Nanobody designs against a Capnocytophaga helix-turn-helix protein

Target, a DNA-binding helix-turn-helix protein from Capnocytophaga (possibly one domain of it): MKKYTNLEEATEKVDSVLTKIRKLRLAQQLSCEQMGDILGVDTTTYRRIENGQHRLRVETLITIAKALGTTIYSLLEEPNISHTLAEG

Starting nanobody, numbered sequentially along its chain: QVQLQESGGGLVQAGGSLRLSCAASGSTSSIVTMDWDRQAPGKQRELVATIVTESNIEYADSVKGRFTISRDNAKNTVYLQMNSLKPEDTAVYYCNALVQISPGYYLDYWGQGTQVTVSS

Structure prediction before any mutation:
């Protein structure tokens, strides 16, 4: 059983989520200004959220997920979940 | 299913250059982005460069002006040209693909990684 014994593990997970958010935003050709408009914040505040320099609230995460056409579940999905381990 | 194979890592002196390659195979039409990430021992994995299309590219601030990501669509291969290398660039470099599994559902696939070591 994996236990969160310190803030560092949670911070790493949040950073992974923010990275996926950035990738999805770029894929949809959305600007930080457009994301800021959706969240009701200015462009600089959105950029700080995406870069991990501003606290990410759960309400904000839910709103971002909807804006990007995804869910918080997909954003939290662990990487490297694959059965391609049987590579030749 | 997407399989990624990195190559091109190695040992290089500071100021030198390396070119990394990542060949994608499998269900490559579902790939949304391809990326290079890196992880140094005891540090968090860092996004280095992302490519969506040839005109939709983003870099980490720490590598801007030194690294260039590019894509050969005919070979389903993404490259990372690494110039002006510094000891702090030492890390395992991973190729990553963000894949749309179904509407609204995305998974990351990672390669095995290739070691880059920059000596002073």
């Amino acid at each position: 059983m994996k236990k969160y014994t310190n803030l560092e593990e949670a911070t790493e997970k949040v950073d992974s989520v923010l990275t996926k958010i950035r990738k999805l935003r770029l894929a949809q050709q959305l600007s930080c200004e457009q994301m800021g408009d959706i969240l009701g914040v200015d462009t600089t505040t959105y950029r700080r959220i995406e870069n991990g320099q501003h606290r990410l609230r759960v309400e904000t995460l839910i709103t971002i997920a909807k804006a990007l056409g995804t869910t918080i579940y997909s954003l939290l999905e662990e990487p490297n979940i694959s059965h391609t381990l049987a590579e030749g | 299913q997407v399989q990624l194979q990195e190559s091109g890592g190695g040992l290089v002196q500071a100021g030198g250059s390396l070119r990394l390659s990542c060949a994608a195979s499998g269900s490559t039409s579902s790939i949304v982005t391809m990326d290079w990430d890196r992880q140094a021992p005891g540090k968090q994995r860092e996004l280095v460069a992302t490519i969506v299309t040839e005109s939709n590219i983003e870099y980490a601030d720490s590598v801007k002006g030194r690294f260039t990501i590019s894509r050969d669509n005919a070979k389903n291969t993404v490259y990372l040209q690494m110039n002006s290398l510094k000891p702090e660039d030492t890390a395992v470099y991973y190729c990553n693909a963000l894949v749309q599994i179904s509407p609204g559902y995305y998974l990351d696939y990672w390669g095995q990684g290739t070691q880059v070591t920059v000596s002073s």

All structures and binding outcomes here were computed, not measured.

Per the model, the first mutant, Tyr59→Trp/Tyr105→His/Tyr109→Asn, probably boosted affinity for the target. In CDR3, His105 kept the tyrosine's hydrogen bond to target Glu77 but gave up target Ser74. Asn109 traded packing against target Ser82 for a hydrogen bond to target Asn80, which may suit that polar loop better. Trp59 in CDR2 made no lasting contact. All three mutations were carried forward.

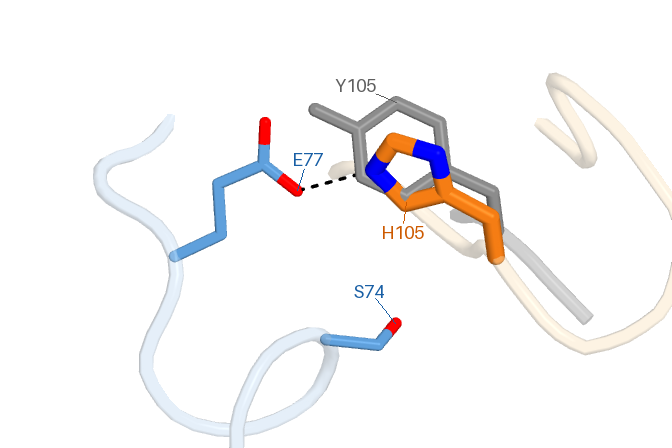
Tyr105→His beside target Ser74 and Glu77, with the old side chain in gray, the new one in orange and the target's residues in blue. Throughout, dashed lines are the polar contacts of just the one model drawn; the discussion ignores those that don't recur across predictions.

For Thr33→Gln/His105→Trp/Leu107→Lys, the predicted verdict was much worsened binding. Thr33 in CDR1 had rested against target Lys23, while His105 and Leu107 had both met target Glu77. The mutant could not be placed reliably on the target, so no new contacts explained the loss.

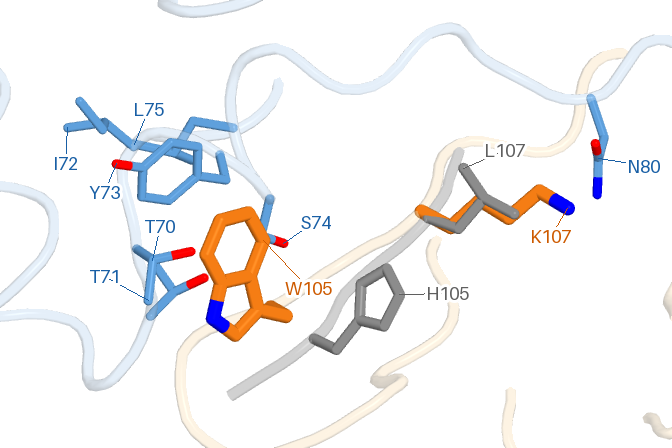
Leu107→Lys and His105→Trp laid onto the earlier design's pose, near target Thr70, Ser74 and Asn80.

The predicted call for Asp35→Glu/Leu98→Met/His105→Arg was a gain. Asp35 had formed a salt bridge with target Lys23, whereas the longer Glu35 paired with target Arg22, which also gained a hydrogen bond from binder Thr50. Arg105 turned the hydrogen bond to target Glu77 into a salt bridge, and Met98 touched the same residues as leucine. Better charge pairing was a plausible cause, and this became the best design so far.

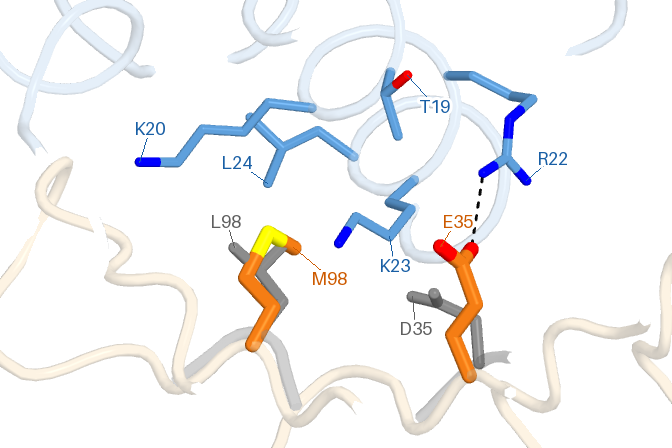
Leu98→Met and Asp35→Glu beside target Lys20, Arg22, Lys23 and Leu24.

The Thr50→Tyr/Asn56→His/Asn109→Lys mutant probably bound less strongly in the model. Each mutation removed a hydrogen bond: Thr50's to target Arg22, Asn56's to the backbone of target Leu26, and Asn109's to target Asn80. The binder shifted, and its Glu35 lost the salt bridge to Arg22. The shorter polar side chains seemed to fit better and were retained.

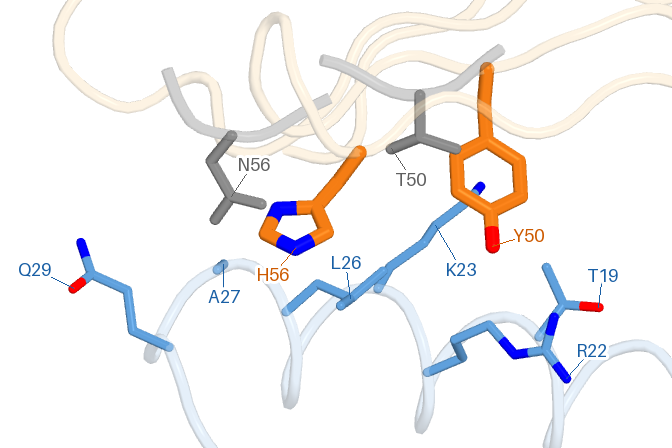
Thr50→Tyr and Asn56→His near target Arg22, Lys23 and Leu26.

Glu35→Asn/Gly104→Leu/Arg105→Ile left the predicted hold on the target far looser than that of the best design so far. Neutral Asn35 and Ile105 could not form the salt bridges to target Arg22 and Glu77, and the binder moved. Leu104 added packing against target Gly69, Thr70 and Thr71, apparently too little to make up for the lost charge pairs.

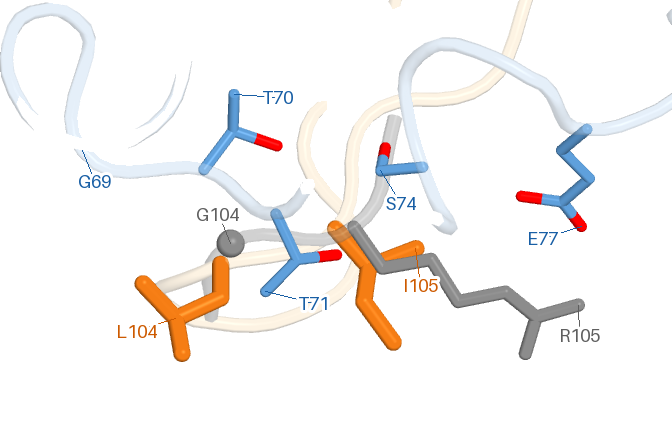
Gly104→Leu and Arg105→Ile near target Gly69, Thr70, Thr71, Ser74 and Glu77.

According to the model, Met98→Leu/Gly104→Leu probably raised affinity. Leu98, the starting residue, lay against target Lys20, Lys23 and Leu24 just as methionine had. Leu104 kept glycine's backbone hydrogen bond to target Thr70 and covered the target loop from Gly69 to Thr71, this time with the charged residues in place. That extra buried surface was the likelier cause, though it was not tested alone. This became the best design so far, and in it Glu35 reached both target Arg22 and Lys23.

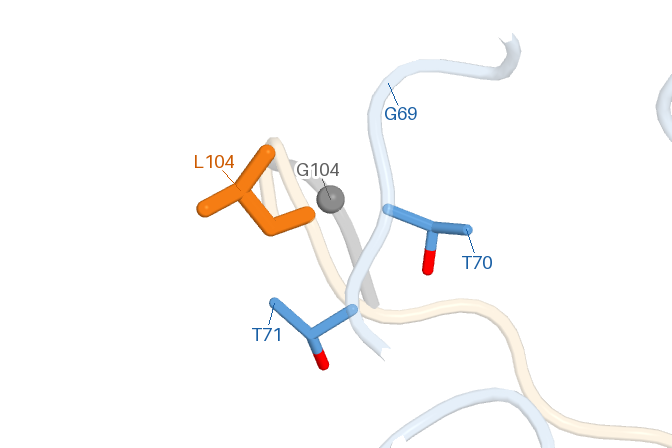
Gly104→Leu against target Gly69, Thr70 and Thr71.

With Leu107→Lys/Asp108→Leu, predicted binding worsened. Lys107 kept leucine's contacts and added a salt bridge to target Glu77 and a hydrogen bond to the backbone of target Glu78. Leu108, however, replaced the salt bridge to target Lys23 with packing against target Thr19, Lys20 and Lys23. Binder Leu98 and Leu104 also lost some packing. The new polar contacts apparently did not cover these losses.

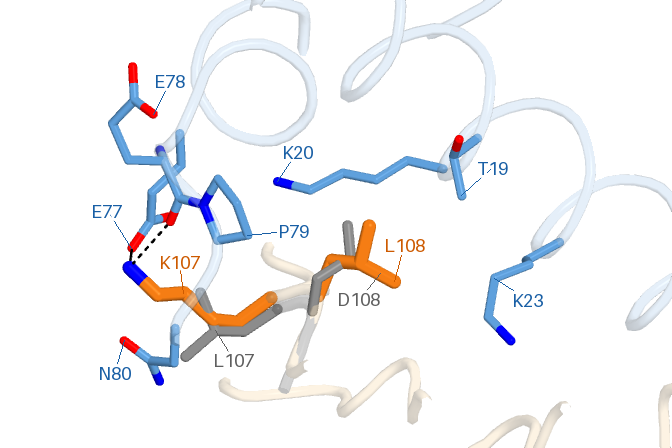
Asp108→Leu and Leu107→Lys near target Thr19, Lys20, Lys23, Glu77 and Glu78.

The computed call for Glu35→Phe/Asp108→Leu was essentially no change. Both acids gave up their salt bridges, with Phe35 lying against target Lys23 and Leu26, and Leu108 against target Lys20 and Lys23. Binder Asp37 took over the pairing with Lys23, and binder Val52 and Asn56 reached target Gln29. These contacts and the nonpolar packing may have offset the losses. The best design so far was kept.

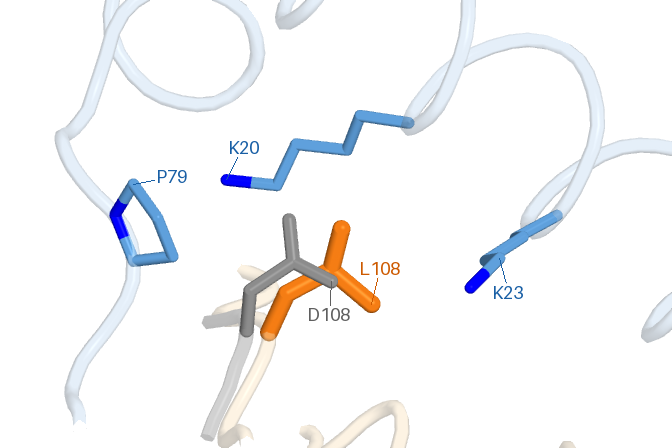
Asp108→Leu near target Lys20, Lys23 and Pro79.

The Glu35→Phe/Leu107→Lys mutant was expected to bind less strongly. Lys107 again paired with target Glu77, and binder Asp37 with target Lys23. Here Phe35 met only Lys23, and binder Val52 came away from target Leu26. Weaker coverage of that leucine may have left the lost Glu35 salt bridges uncompensated.

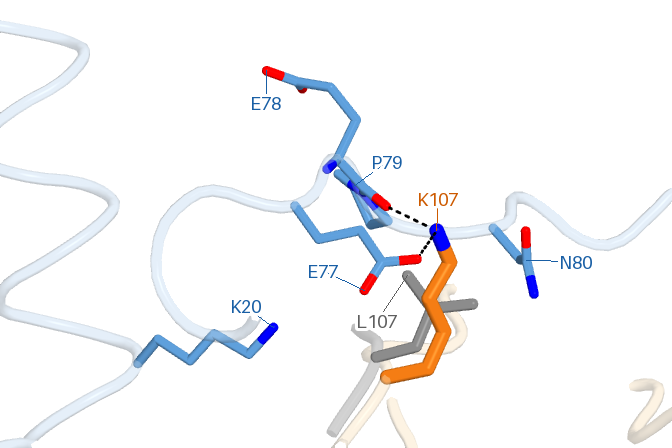
Leu107→Lys near target Glu77, Glu78, Pro79 and Asn80.

Ser29→Asn/Glu35→Phe/Asp108→Leu left the modelled hold on the target about as it was, and was not adopted. Neither serine nor asparagine at position 29 in CDR1 made a stable contact. Phe35 and Leu108 repeated their earlier packing around target Lys23, so the added mutation appeared to be neutral.

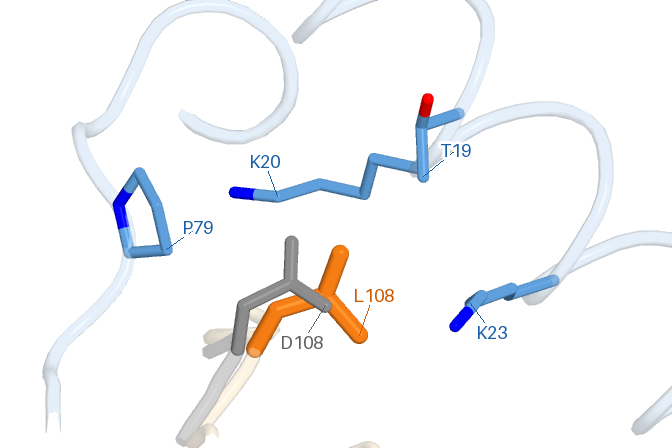
Asp108→Leu beside target Thr19, Lys20, Lys23 and Pro79.

Per the model, Glu35→Phe/Leu98→Met/Leu107→Lys probably lowered affinity greatly. Phe35 and Lys107 behaved as they had without the third mutation, but Met98 only grazed target Lys20, Lys23 and Leu24, where leucine had fitted closely. The larger drop pointed to methionine as a liability in this background, although it had packed well earlier alongside Glu35.

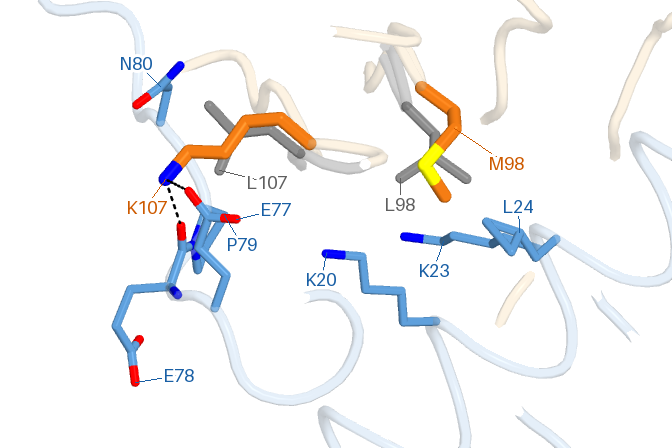
Leu107→Lys and Leu98→Met near target Lys20, Lys23, Leu24 and Glu77.

The predicted verdict on Glu35→Phe/Leu107→Lys/Asp108→Leu was roughly steady binding. Phe35 reached target Leu26 as well as Lys23, Leu108 lay against target Lys20 and Lys23, and Lys107 paired with target Glu77. Phe35 and Leu108 seemed to work as a pair, since either without the other had fared worse alongside Lys107. The lysine brought no evident benefit, and the best design so far stood.

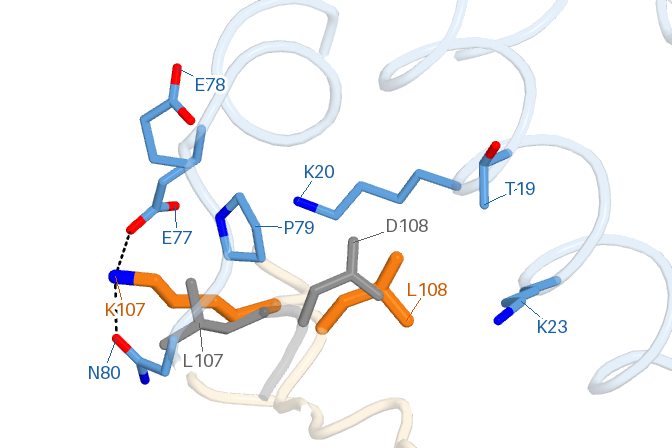
Leu107→Lys and Asp108→Leu near target Lys20, Lys23, Glu77 and Asn80.

For Asp108→Tyr/Asn109→Thr, the computed call was a large loss. Tyr108 kept the backbone pairing with target Asn80 and touched target Lys23 and Pro79, but offered the lysine no countercharge. Thr109 lost the hydrogen bond to Asn80, and binder Gln112 lost its bond to the backbone of target Ser82. A weaker grip on this loop probably added to the cost.

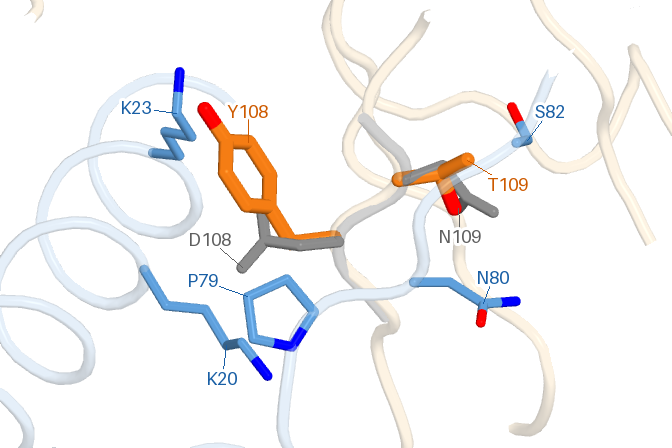
Asp108→Tyr and Asn109→Thr near target Lys23, Pro79, Asn80 and Ser82.

The Asn56→Arg/Leu98→Ile/Asp108→Trp mutant was predicted to bind far less strongly. Arg56 lost the hydrogen bond to the backbone of target Leu26, and Ile98 no longer reached target Lys20. Trp108 lay against target Lys20, Lys23 and Pro79 in place of a salt bridge, while binder Glu35 lost target Arg22. As with tyrosine, a large ring at 108 seemed a poor trade, though the other mutations could share the blame.

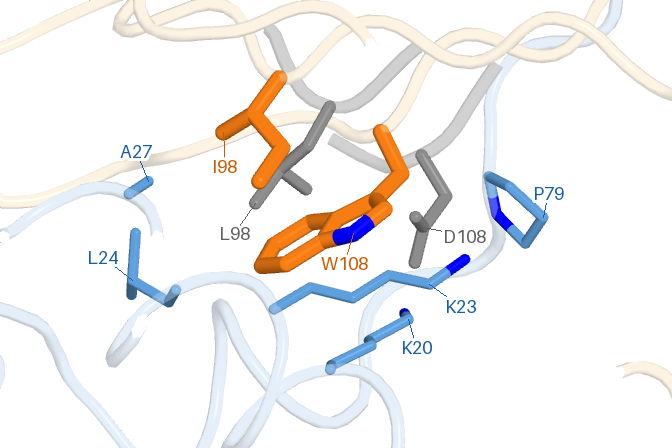
Asp108→Trp and Leu98→Ile near target Lys20, Lys23, Leu24 and Pro79.

Thr50→Tyr/Arg105→Gln/Tyr106→Ser left the computed hold far looser. Thr50 had hydrogen-bonded to target Arg22, Arg105 had paired with target Glu77, and Tyr106 had lain against target Leu24 and Thr70. No dependable complex emerged, so the cause could not be traced to any one mutation.

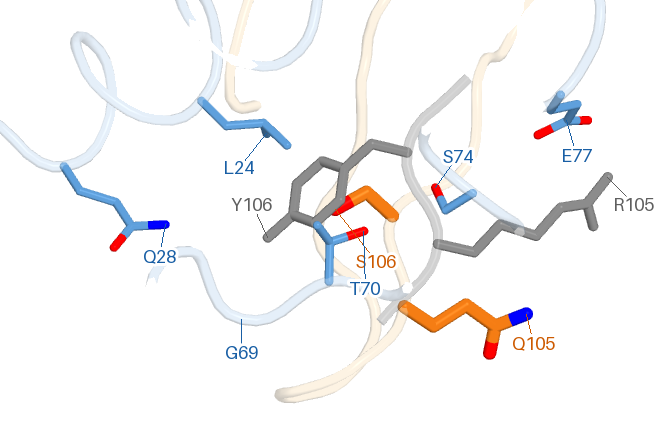
Tyr106→Ser and Arg105→Gln near target Leu24, Thr70, Ser74 and Glu77.

In the model, Asn56→Leu/Asn96→Asp/Tyr106→Arg probably cut affinity sharply. Asp96 in CDR3 turned a hydrogen bond to target Lys23 into a salt bridge, but Leu56 could not hydrogen-bond to the backbone of target Leu26. Arg106 kept the backbone bonds to target Lys20 and Ser74 and gained a bond to the backbone of target Gly69, yet lost the ring's contact with target Thr70. The losses at 56 and 106 may have outweighed the new charge pair.

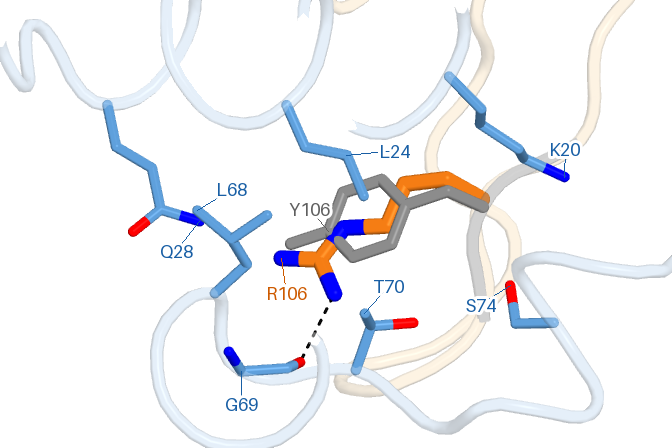
Tyr106→Arg near target Lys20, Leu24, Gly69, Thr70 and Ser74.

With Val32→Phe/Thr50→Arg/Asp108→Gln, predicted binding worsened greatly. Val32 had touched target Ala27, and Thr50 and Asp108 had engaged target Arg22 and Lys23. The mutant had no reliable placement. Adding a positive charge and removing a negative one beside this basic helix could have been responsible, but no contacts were available to confirm it.

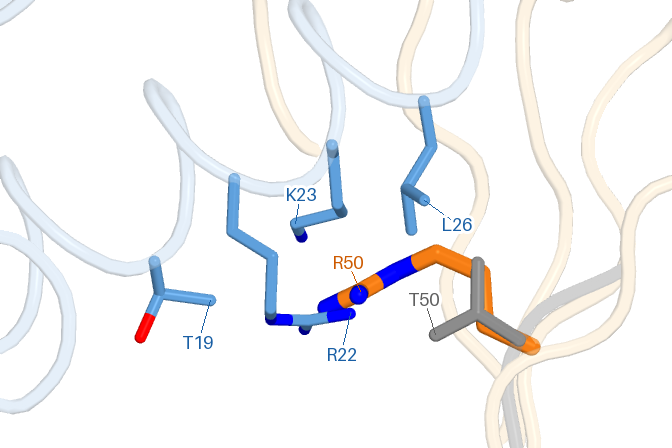
Thr50→Arg laid onto the earlier design's pose, near target Thr19, Arg22, Lys23 and Leu26.

The predicted call for Arg105→Gly/Tyr106→Arg was a large loss. The mutations removed the arginine that had paired with target Glu77 and the ring that had covered target Leu24 and Thr70. The model found no convincing arrangement, leaving it unclear which mattered more.

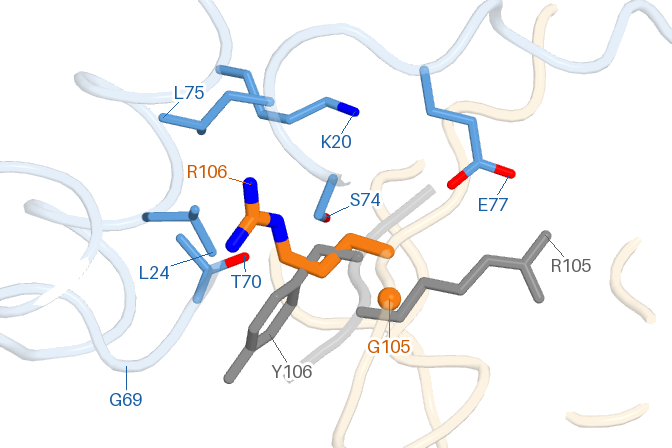
Tyr106→Arg and Arg105→Gly laid onto the earlier design's pose, near target Leu24, Thr70, Ser74 and Glu77.

The Leu98→Pro/Tyr106→Leu mutant was expected to bind much less strongly. Pro98 kept only target Lys23, losing Lys20 and Leu24. Leu106 met target Lys23 and Leu24 but lost target Thr70 and the backbone hydrogen bonds to target Lys20 and Ser74. The binder shifted, perhaps because proline reshaped CDR3 or the tyrosine no longer anchored it.

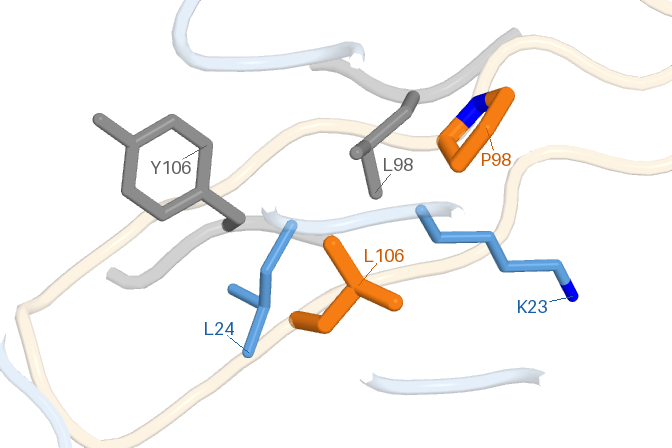
Tyr106→Leu and Leu98→Pro near target Lys23 and Leu24, with the old binder laid onto the new pose.

The best design overall came from the Met98→Leu/Gly104→Leu mutant and differed from the start by Asp35→Glu/Tyr59→Trp/Gly104→Leu/Tyr105→Arg/Tyr109→Asn. It was predicted to bind far better than the starting nanobody, with a confidently modelled interface.

Final sequence: QVQLQESGGGLVQAGGSLRLSCAASGSTSSIVTMEWDRQAPGKQRELVATIVTESNIEWADSVKGRFTISRDNAKNTVYLQMNSLKPEDTAVYYCNALVQISPLRYLDNWGQGTQVTVSS

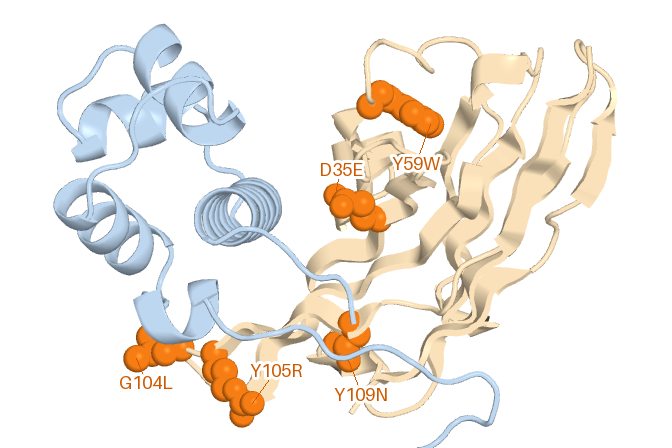
The final complex, with the target in pale blue, the binder in pale orange and the side chains that differ from the start as orange spheres.

The predictions favored acidic and small polar side chains facing the target's basic helix. Binder Glu35, Glu58 and Asp108 paired with target Arg22 and Lys23, supported by hydrogen bonds from Thr50 and Asn96, while Asn56 held the backbone of target Leu26. Phe35 with Leu108 was a nonpolar alternative that only broke even.

Elsewhere in CDR3, the predictions favored leucine at 98 against target Lys20, Lys23 and Leu24, leucine at 104 over the target's Gly69 to Thr71 loop, and tyrosine at 106 against target Leu24 and Thr70. They also favored arginine at 105 for target Glu77 and asparagine at 109 for target Asn80, beside the backbone pairing made by binder residues 108 and 110.

The changes to avoid, on these predictions, were bulky residues at 50, aromatic rings at 108, and replacing Asn56, Arg105 or Tyr106, although all were tested only in combination. An extra salt bridge from position 96 or 107 never came with a predicted gain.